Target, the bacterial DNA mismatch repair protein MutS (possibly a single domain of it): MKNEPLQIPIEDELDLHTYKPAEVRELLSEYLNACRERKFSSVRIIHGKGAGTLKRKVHSVLAKLKKIKSFHSAGRQEGGWGAIIVYLEK

Starting binder, a nanobody: QVQLQESGGGLVQPGGSLRLSCAASGRTFSKADMSWFRQAPGKEREFVAVATWSDGIAFYADSVQGRFTVSRDDAKNTVYLQMNSLKPEDTAVYYCAILRLEPTGVLTRYWGQGTQVTVSS

This is the structural model for those sequences.
């Protein structure tokens, strides 16, 4: 069976709508590690405004990770509704 | 380049246990999350578990939470999946996977060859 590799550019923003919700737990930790290695101080994680299922999954993962400073839901000046801002430890 | 080799699959009765192993070889993998996926016949490949590198914790799909345990032995470059209380719906080909940051700045997922797990009486 032919398996095409998943390729994700590392930027200060990740749009989770382009990935299966079940993969959030596999992707989020390593994406943030890659952002840290690229010296980003913060990353915007886009989860959308829907029923909140993806937002809750993101919060659950972030709450368990030890290598982040903090996170909060984005305000209007931070790209707004449907995103979480994650601040990375050095 | 990264090469992944799974082992430990087989036939087991419902309620039984199996332990899968995935040995990684090649360049640097000691700083990478290692994960397990599975694919049942006629279904899409689905996430099972990940052993995180930087935080030393694990995440699981809801369907296996409490029954499966992922662990890693970095000295042996190996990740394990302990599968307990197996059910017929756990029947699948199990794949090891690794996410790697390429020099180009792209995060790429690499797959192993897979090992068959069959749960049937």
């Amino acid at each position: 069976m032919k398996n095409e590799p998943l390729q994700i550019p590392i930027e200060d923003e990740l749009d989770l709508h382009t990935y299966k919700p079940a993969e959030v737990r596999e992707l989020l930790s390593e994406y943030l590690n890659a952002c840290r290695e690229r010296k980003f101080s913060s990353v915007r994680i886009i989860h959308g405004k829907g029923a909140g299922t993806l937002k809750r999954k993101v919060h659950s993962v972030l709450a368990k990770l030890k290598k982040i400073k903090s996170f909060h839901s984005a305000g209007r000046q931070e790209g707004g509704w449907g995103a979480i801002i994650v601040y990375l430890e050095k | 380049q990264v090469q992944l080799q799974e082992s430990g699959g087989g036939l087991v009765q419902p309620g039984g246990s199996l332990r899968l192993s995935c040995a990684a070889s090649g360049r640097t993998f000691s700083k990478a999350d290692m994960s397990w996926f599975r694919q049942a016949p006629g279904k899409e490949r689905e996430f099972v578990a990940v052993a995180t590198w930087s935080d030393g914790i694990a995440f699981y799909a809801d369907s296996v939470q409490g029954r499966f345990t992922v662990s890693r032995d970095d000295a042996k470059n190996t990740v394990y999946l302990q599968m307990n209380s197996l059910k017929p719906e756990d029947t699948a080909v199990y794949y090891c996977a690794i996410l790697r940051l390429e020099p180009t700045g792209v995060l790429t997922r690499y797959w192993g060859q897979g090992t068959q797990v069959t749960v049937s009486s």

The site on the target includes a strand and its flanking residues from Leu6 to Ile10, an acidic helical surface bearing Glu23, Glu26 and Glu30, and a patch around Val61, Lys64 and Leu65. The nanobody meets it with its three binding loops, CDR1 to CDR3, and part of its framework. Residues are numbered sequentially along each chain, not by an antibody scheme, and every change is in the binder. All structures and binding outcomes here are computed predictions, not measurements.

## Arg109Phe

Q: In CDR3, Arg109 forms salt bridges with target Glu23 and Glu26, and meets Leu6 through packing and a backbone hydrogen bond. What does Arg109Phe do?

A: Predicted binding is much weaker, and the model cannot place the mutant with confidence. A likely reason is that phenylalanine has no positive charge to offer the glutamates.

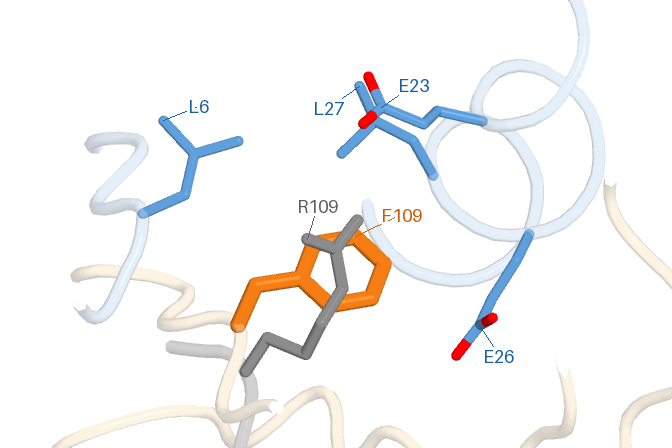
Arg109Phe, with the old side chain in gray, the new one in orange, and target Leu6, Glu23, Glu26 and Leu27 in blue. Here and below, any dashes link polar atoms that lie close in one sampled model; the text follows the consensus of the predictions, so the two can differ.

## Arg109Tyr

Q: Arg109Tyr replaces the same partner of target Glu23 and Glu26 with a ring bearing a hydroxyl. How does it compare with the start?

A: It is a far poorer predicted binder, with no reliable bound arrangement. A hydroxyl on a rigid ring apparently cannot replace arginine's charge and flexible reach.

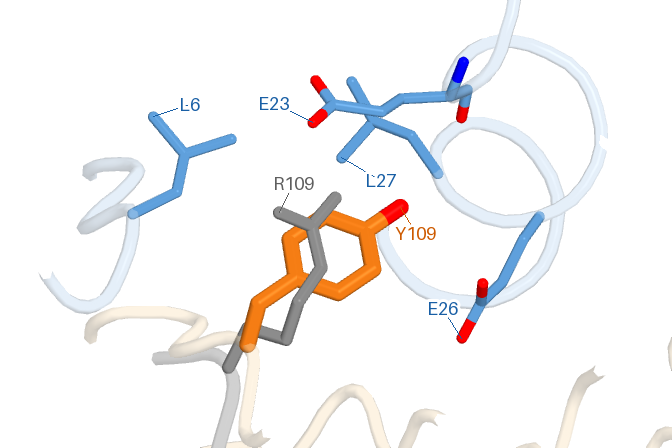
Arg109Tyr beside target Leu6, Glu23, Glu26 and Leu27.

## Asp55Met

Q: Asp55 in CDR2 rests against target Leu65 and Lys66 and hydrogen-bonds to the backbone of Lys66 and Lys67. What follows from Asp55Met?

A: Predicted affinity decreases, and the binder's placement is uncertain. Methionine probably cannot accept hydrogen bonds from the target backbone as a carboxylate does.

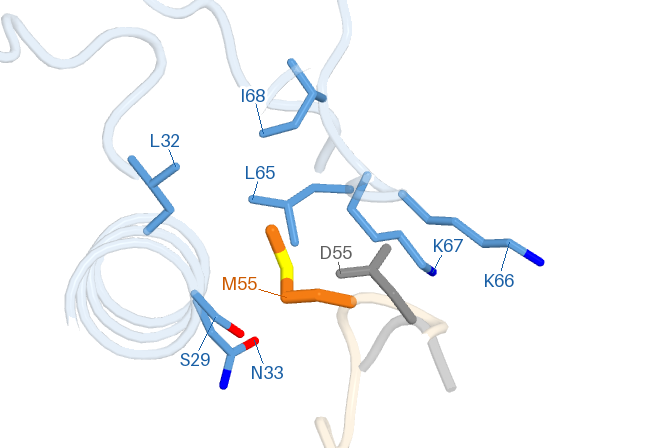
Asp55Met with nearby target residues, including Ser29, Leu65, Lys66 and Lys67.

## Leu107Pro

Q: Leu107 in CDR3 pairs its backbone with that of target Ile8 and lies against Glu30 and Tyr31. How does Leu107Pro fare?

A: The mutant is much less likely to bind, by the model, which finds no convincing complex. Proline lacks an amide hydrogen and restricts the backbone, so it plausibly disrupts the strand pairing while also giving up leucine's packing.

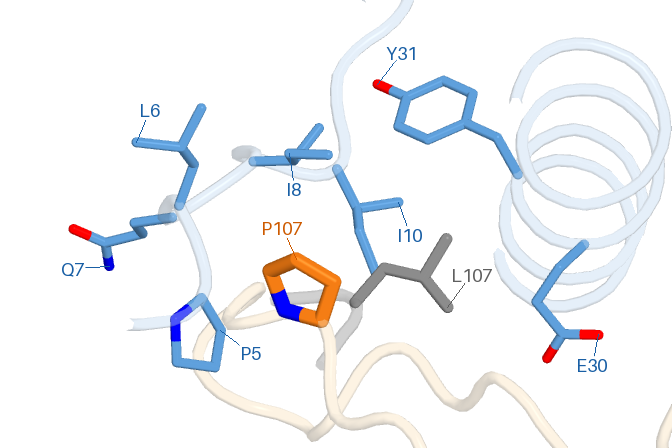
Leu107Pro among target residues including Ile8, Ile10, Glu30 and Tyr31.

## Phe59Trp

Q: Phe59 in CDR2 sits against target Arg25, Val61, Lys64 and Leu65. What happens when Phe59Trp enlarges the ring?

A: The change is predicted to weaken binding greatly. No dependable structure shows why, but the indole may be too large for a patch that accommodates a phenyl ring.

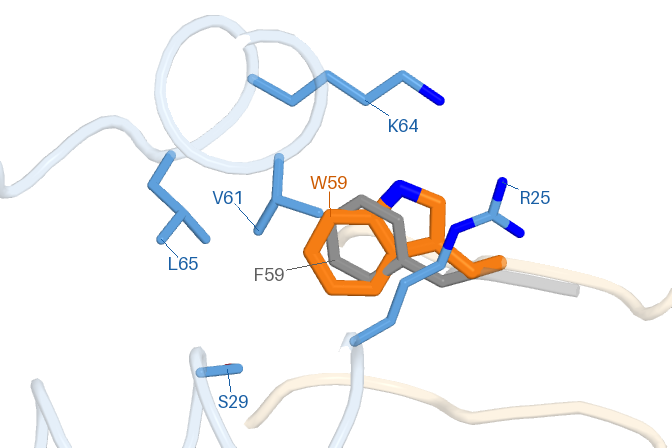
Phe59Trp with target Arg25, Ser29, Val61, Lys64 and Leu65.

## Ser35Arg

Q: Ser35 in CDR1 only grazes target Glu26. What is the effect of Ser35Arg, which brings a positive charge near that acid?

A: Predicted affinity decreases sharply, and the model settles on no trustworthy fit. There may be too little room for arginine here, however complementary its charge.

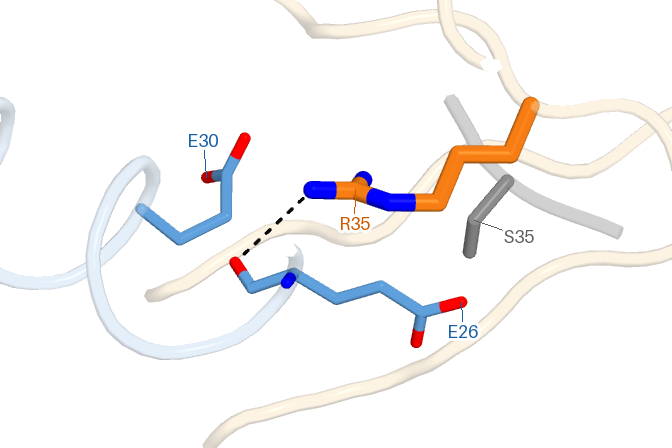
Ser35Arg near target Glu26 and Glu30.

## Gly105Tyr

Q: Gly105 in CDR3 shares a backbone hydrogen bond with target Ile10. What comes of adding a side chain through Gly105Tyr?

A: Predicted binding is stronger, and this mutant replaces the start as the best design so far. Tyr105 keeps the backbone bond and leans on target Arg38, while binder Leu101 gains contact with target Glu37. The ring probably helps by covering more of the target without disturbing the strand pairing.

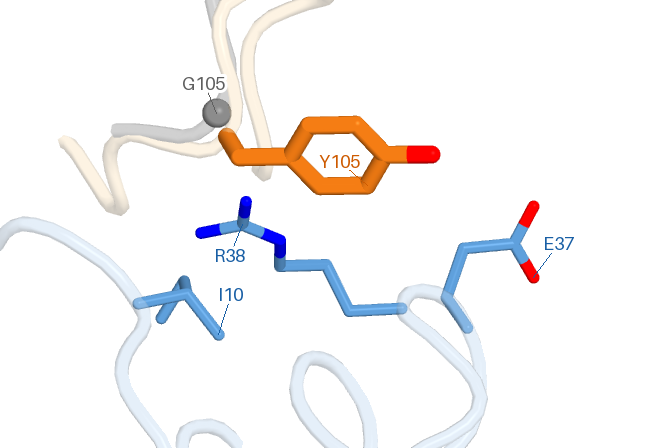
Gly105Tyr beside target Ile10, Glu37 and Arg38.

## Trp53Ser

Q: With Tyr105 in place, Trp53 in CDR2 hydrogen-bonds to target Glu30 and packs against Asn33. What does Trp53Ser do?

A: Predicted affinity is about the same, so the change is not kept. Ser53 hardly reaches target Asn33, and binder Ser54 loses its hydrogen bond to that residue. Gains elsewhere, such as a backbone hydrogen bond from binder Asp33 to target Glu30, may offset the losses.

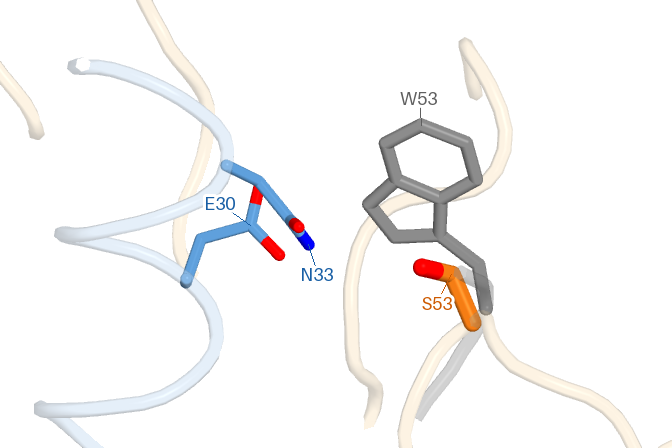
Trp53Ser with target Glu30 and Asn33.

## Asp33Ser

Q: Asp33 in CDR1 lies against target Glu30, with their negative charges close together. How does Asp33Ser fare?

A: The mutant is a better predicted binder and becomes the best design so far, carrying Asp33Ser/Gly105Tyr. Ser33 hydrogen-bonds to target Glu26 and still touches Glu30. Nearby contacts shift too, with the backbone of binder Trp53 now bonding to Glu30. The likely gain lies in exchanging charge repulsion for a small hydrogen-bond donor.

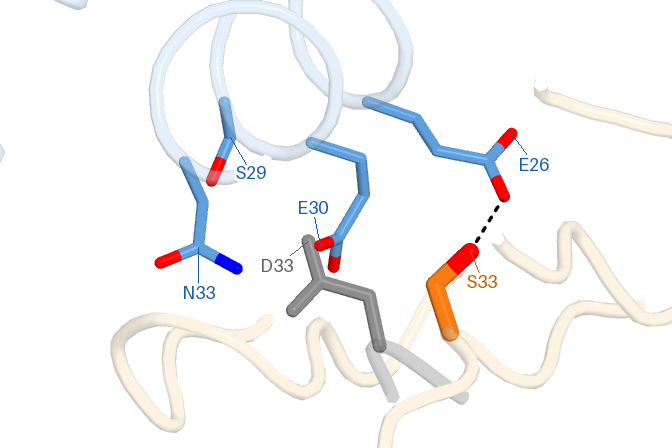
Asp33Ser with target Glu26, Ser29, Glu30 and Asn33.

## Val106Thr

Q: Val106 in CDR3 lies along target Gln7 and Ile8. What happens when Val106Thr swaps a methyl for a hydroxyl?

A: Predicted binding is essentially unchanged, and valine stays. Thr106 touches the same target residues, which suggests that the shared branched shape matters more here than polarity.

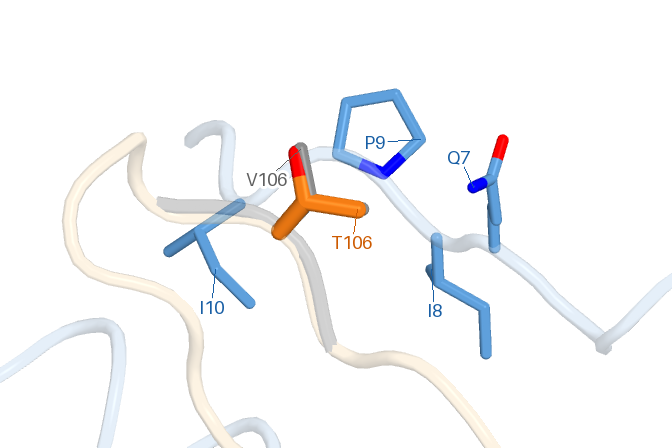
Val106Thr along target Gln7, Ile8, Pro9 and Ile10.

## Thr108Tyr

Q: Thr108 in CDR3 contacts target Gln7. What is the result of Thr108Tyr?

A: The change is predicted to weaken binding and is dropped. Tyr108 reaches target Pro5 as well as Gln7, and binder Leu101 gains contact with target Glu37, while binder Phe37 loses its contact with target Glu23. These contacts do not clearly explain the decline.

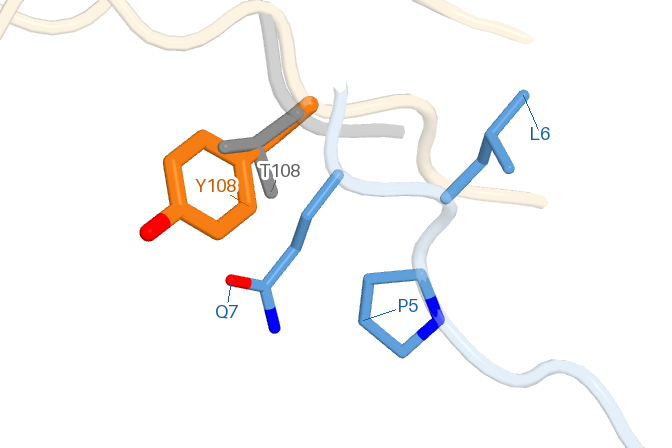
Thr108Tyr beside target Pro5, Leu6 and Gln7.

## Asp55Glu

Q: Binder Asp55 now touches target Leu65 and hydrogen-bonds to Ser29 and the backbone of Lys66. What does lengthening it through Asp55Glu do?

A: Predicted affinity holds roughly steady, and aspartate remains. Glu55 rests on target Leu65 and Lys66 and bonds to the backbone of Lys66 and Lys67. Taken with the methionine mutant, this suggests that the carboxylate counts for more than its exact reach.

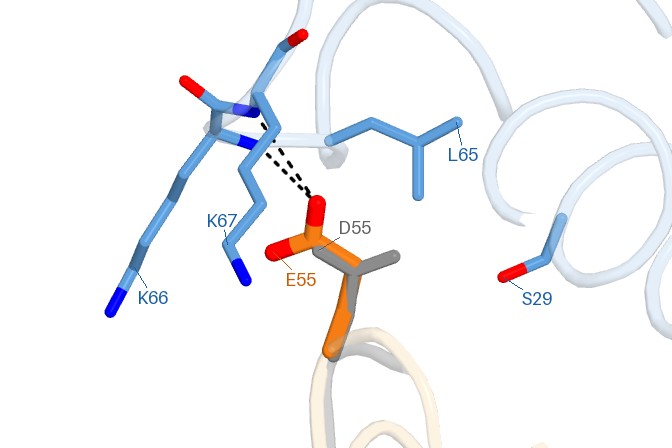
Asp55Glu with target Ser29, Leu65, Lys66 and Lys67.

## Thr52Ile

Q: Thr52 in CDR2 makes only glancing contact with target Ser29 and Glu30. How does Thr52Ile compare?

A: The mutant is about as likely to bind, by the model, and is not carried forward. Ile52 presses against target Glu26 and Ser29, but binder Trp53 and Ser54 lose their hydrogen bonds to target Glu30 and Ser29, respectively. The added packing and lost bonds may cancel.

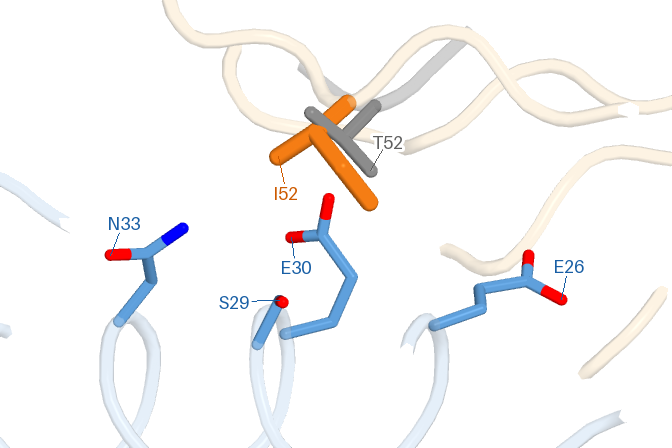
Thr52Ile near target Glu26, Ser29, Glu30 and Asn33.

## Leu101Tyr

Q: Leu101 in CDR3 nestles against target Ile10 and Ala34. What follows from Leu101Tyr?

A: Predicted binding is much weaker. Tyr101 keeps those contacts and adds target Glu37, while binder Ser33, Trp53 and Ser54 each lose a contact with the acidic helix. The larger ring may nudge the loops out of position, but other contacts are gained, so the size of the drop is not fully explained.

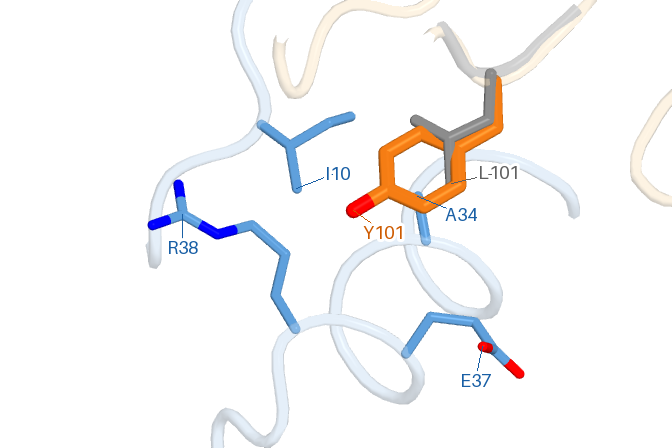
Leu101Tyr with target Ile10, Ala34, Glu37 and Arg38.

## Leu107Arg

Q: Binder Leu107, still paired with the backbone of target Ile8, now touches Ile10, Glu30 and Tyr31. What does Leu107Arg do?

A: It gives a far poorer predicted binder, whose position on the target is unresolved. Although target Glu30 is close, the space by Ile10 and Tyr31 probably suits a compact nonpolar side chain better than a long charged one.

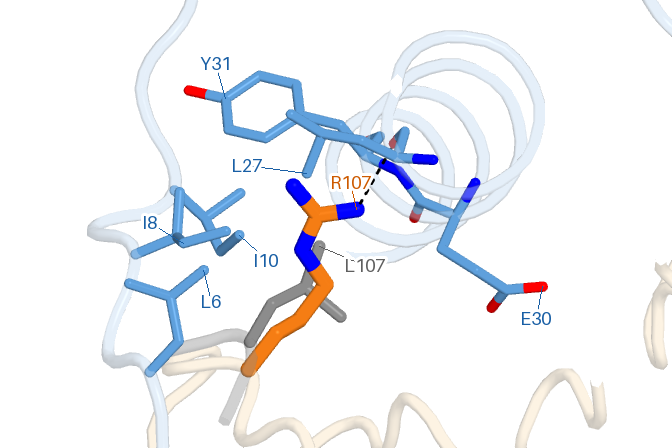
Leu107Arg among target residues including Ile8, Ile10, Glu30 and Tyr31.

## Ser54Lys

Q: Ser54 in CDR2 hydrogen-bonds to target Ser29, bonds through its backbone to Glu30 and touches Asn33. What is the effect of Ser54Lys?

A: Predicted binding stays about level, and serine is retained. Lys54 still touches target Asn33 but lacks those hydrogen bonds and sits near the like charge of target Arg36. New packing elsewhere, including binder Trp53 against target Asn33, may compensate.

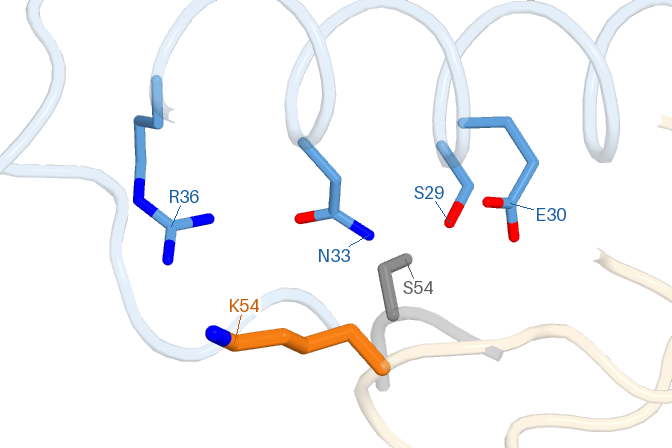
Ser54Lys with target Ser29, Glu30, Asn33 and Arg36.

## Trp53Ser with Ser33 in the binder

Q: In the Asp33Ser/Gly105Tyr design, Trp53 meets target Glu30 through a backbone hydrogen bond. How does Trp53Ser fare in this setting?

A: Predicted affinity increases, making Asp33Ser/Trp53Ser/Gly105Tyr the best design so far. Ser53 keeps the backbone bond and adds side-chain hydrogen bonds to target Glu30 and Asn33. Binder Ser54 switches its hydrogen bond from target Ser29 to Asn33.

The same change made little difference earlier, and the two settings differ only by Asp33Ser. Removing that acid plausibly lets CDR2 settle where a short hydroxyl side chain can reach the helix.

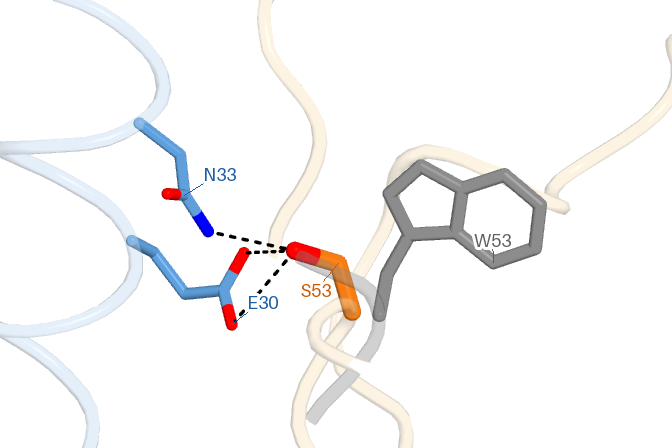
Trp53Ser beside target Glu30 and Asn33.

## Ala58Thr

Q: Ala58 in CDR2 just brushes target Lys64. What comes of Ala58Thr?

A: The mutant is a comparable predicted binder, and alanine stays. Thr58 hydrogen-bonds to target Lys64, but does so through its backbone, so the new side chain probably contributes little.

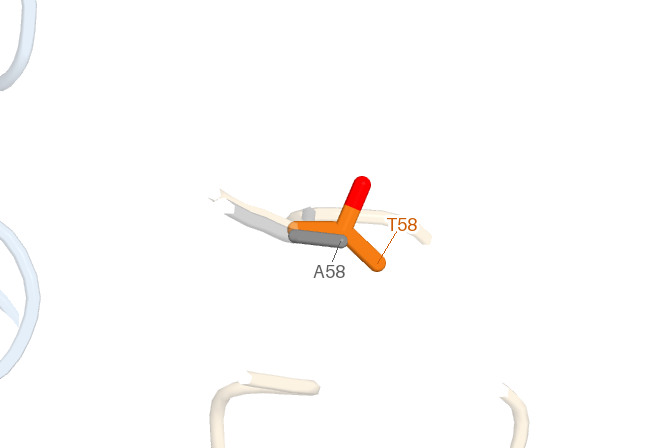
Ala58Thr, with no target residue near enough to be drawn.

## Val106Thr with Ser53 in the binder

Q: In the best design so far, Val106 contacts target Gln7 and Pro9. What does Val106Thr do now?

A: Predicted affinity scarcely moves, and the change is not adopted. Thr106 keeps its contact with target Gln7 but not with Pro9, which suggests that the Pro9 contact is a minor one.

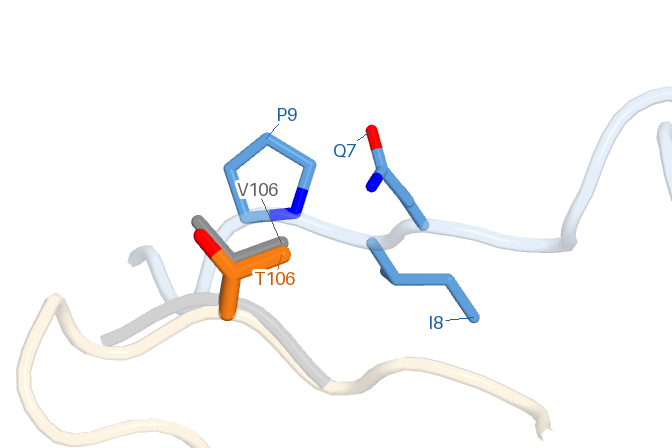
Val106Thr along target Gln7, Ile8 and Pro9.

## The resulting design

The best design overall carries Asp33Ser/Trp53Ser/Gly105Tyr. Its predicted binding is much stronger than that of the start, and its interface is modelled with confidence.

Final sequence: QVQLQESGGGLVQPGGSLRLSCAASGRTFSKASMSWFRQAPGKEREFVAVATSSDGIAFYADSVQGRFTVSRDDAKNTVYLQMNSLKPEDTAVYYCAILRLEPTYVLTRYWGQGTQVTVSS

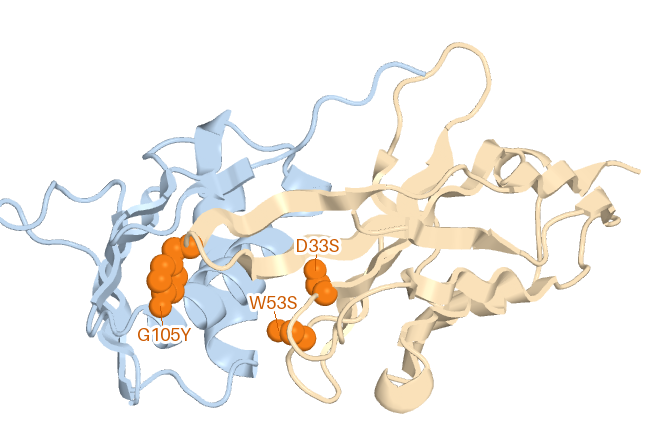
The whole final complex, with the target in pale blue, the binder in pale orange and the side chains of Asp33Ser/Trp53Ser/Gly105Tyr as orange spheres.

## What this target wants from a binder

The predictions favor a CDR3 that runs along the target's strand, with the backbones of binder positions 105, 107 and 109 bonding to target Ile10, Ile8 and Leu6. Among the residues tried, arginine does best at 109, where it meets target Glu23 and Glu26. Leucine suits 101 and 107, around target Ile10, Tyr31 and Ala34, and tyrosine at 105 extends the contact to target Arg38.

Facing the acidic helix, the predictions favor small, neutral hydrogen-bond donors: serine at binder position 33 and, once that is present, at 53. Toward target Val61 to Lys67, they favor phenylalanine at binder position 59 and a carboxylate of either length at 55. Binder positions 52, 54, 58 and 106 tolerate the changes tried, with no clear predicted gain.

The predictions argue against an acid at binder position 33, aromatic replacements for Arg109, methionine at 55, proline at 107 and bulkier rings at 59, 101 or 108. They also disfavor arginine at 35 or 107, even though target glutamates lie nearby. On this surface, an opposite charge or an extra contact seems to help only where the side chain also fits.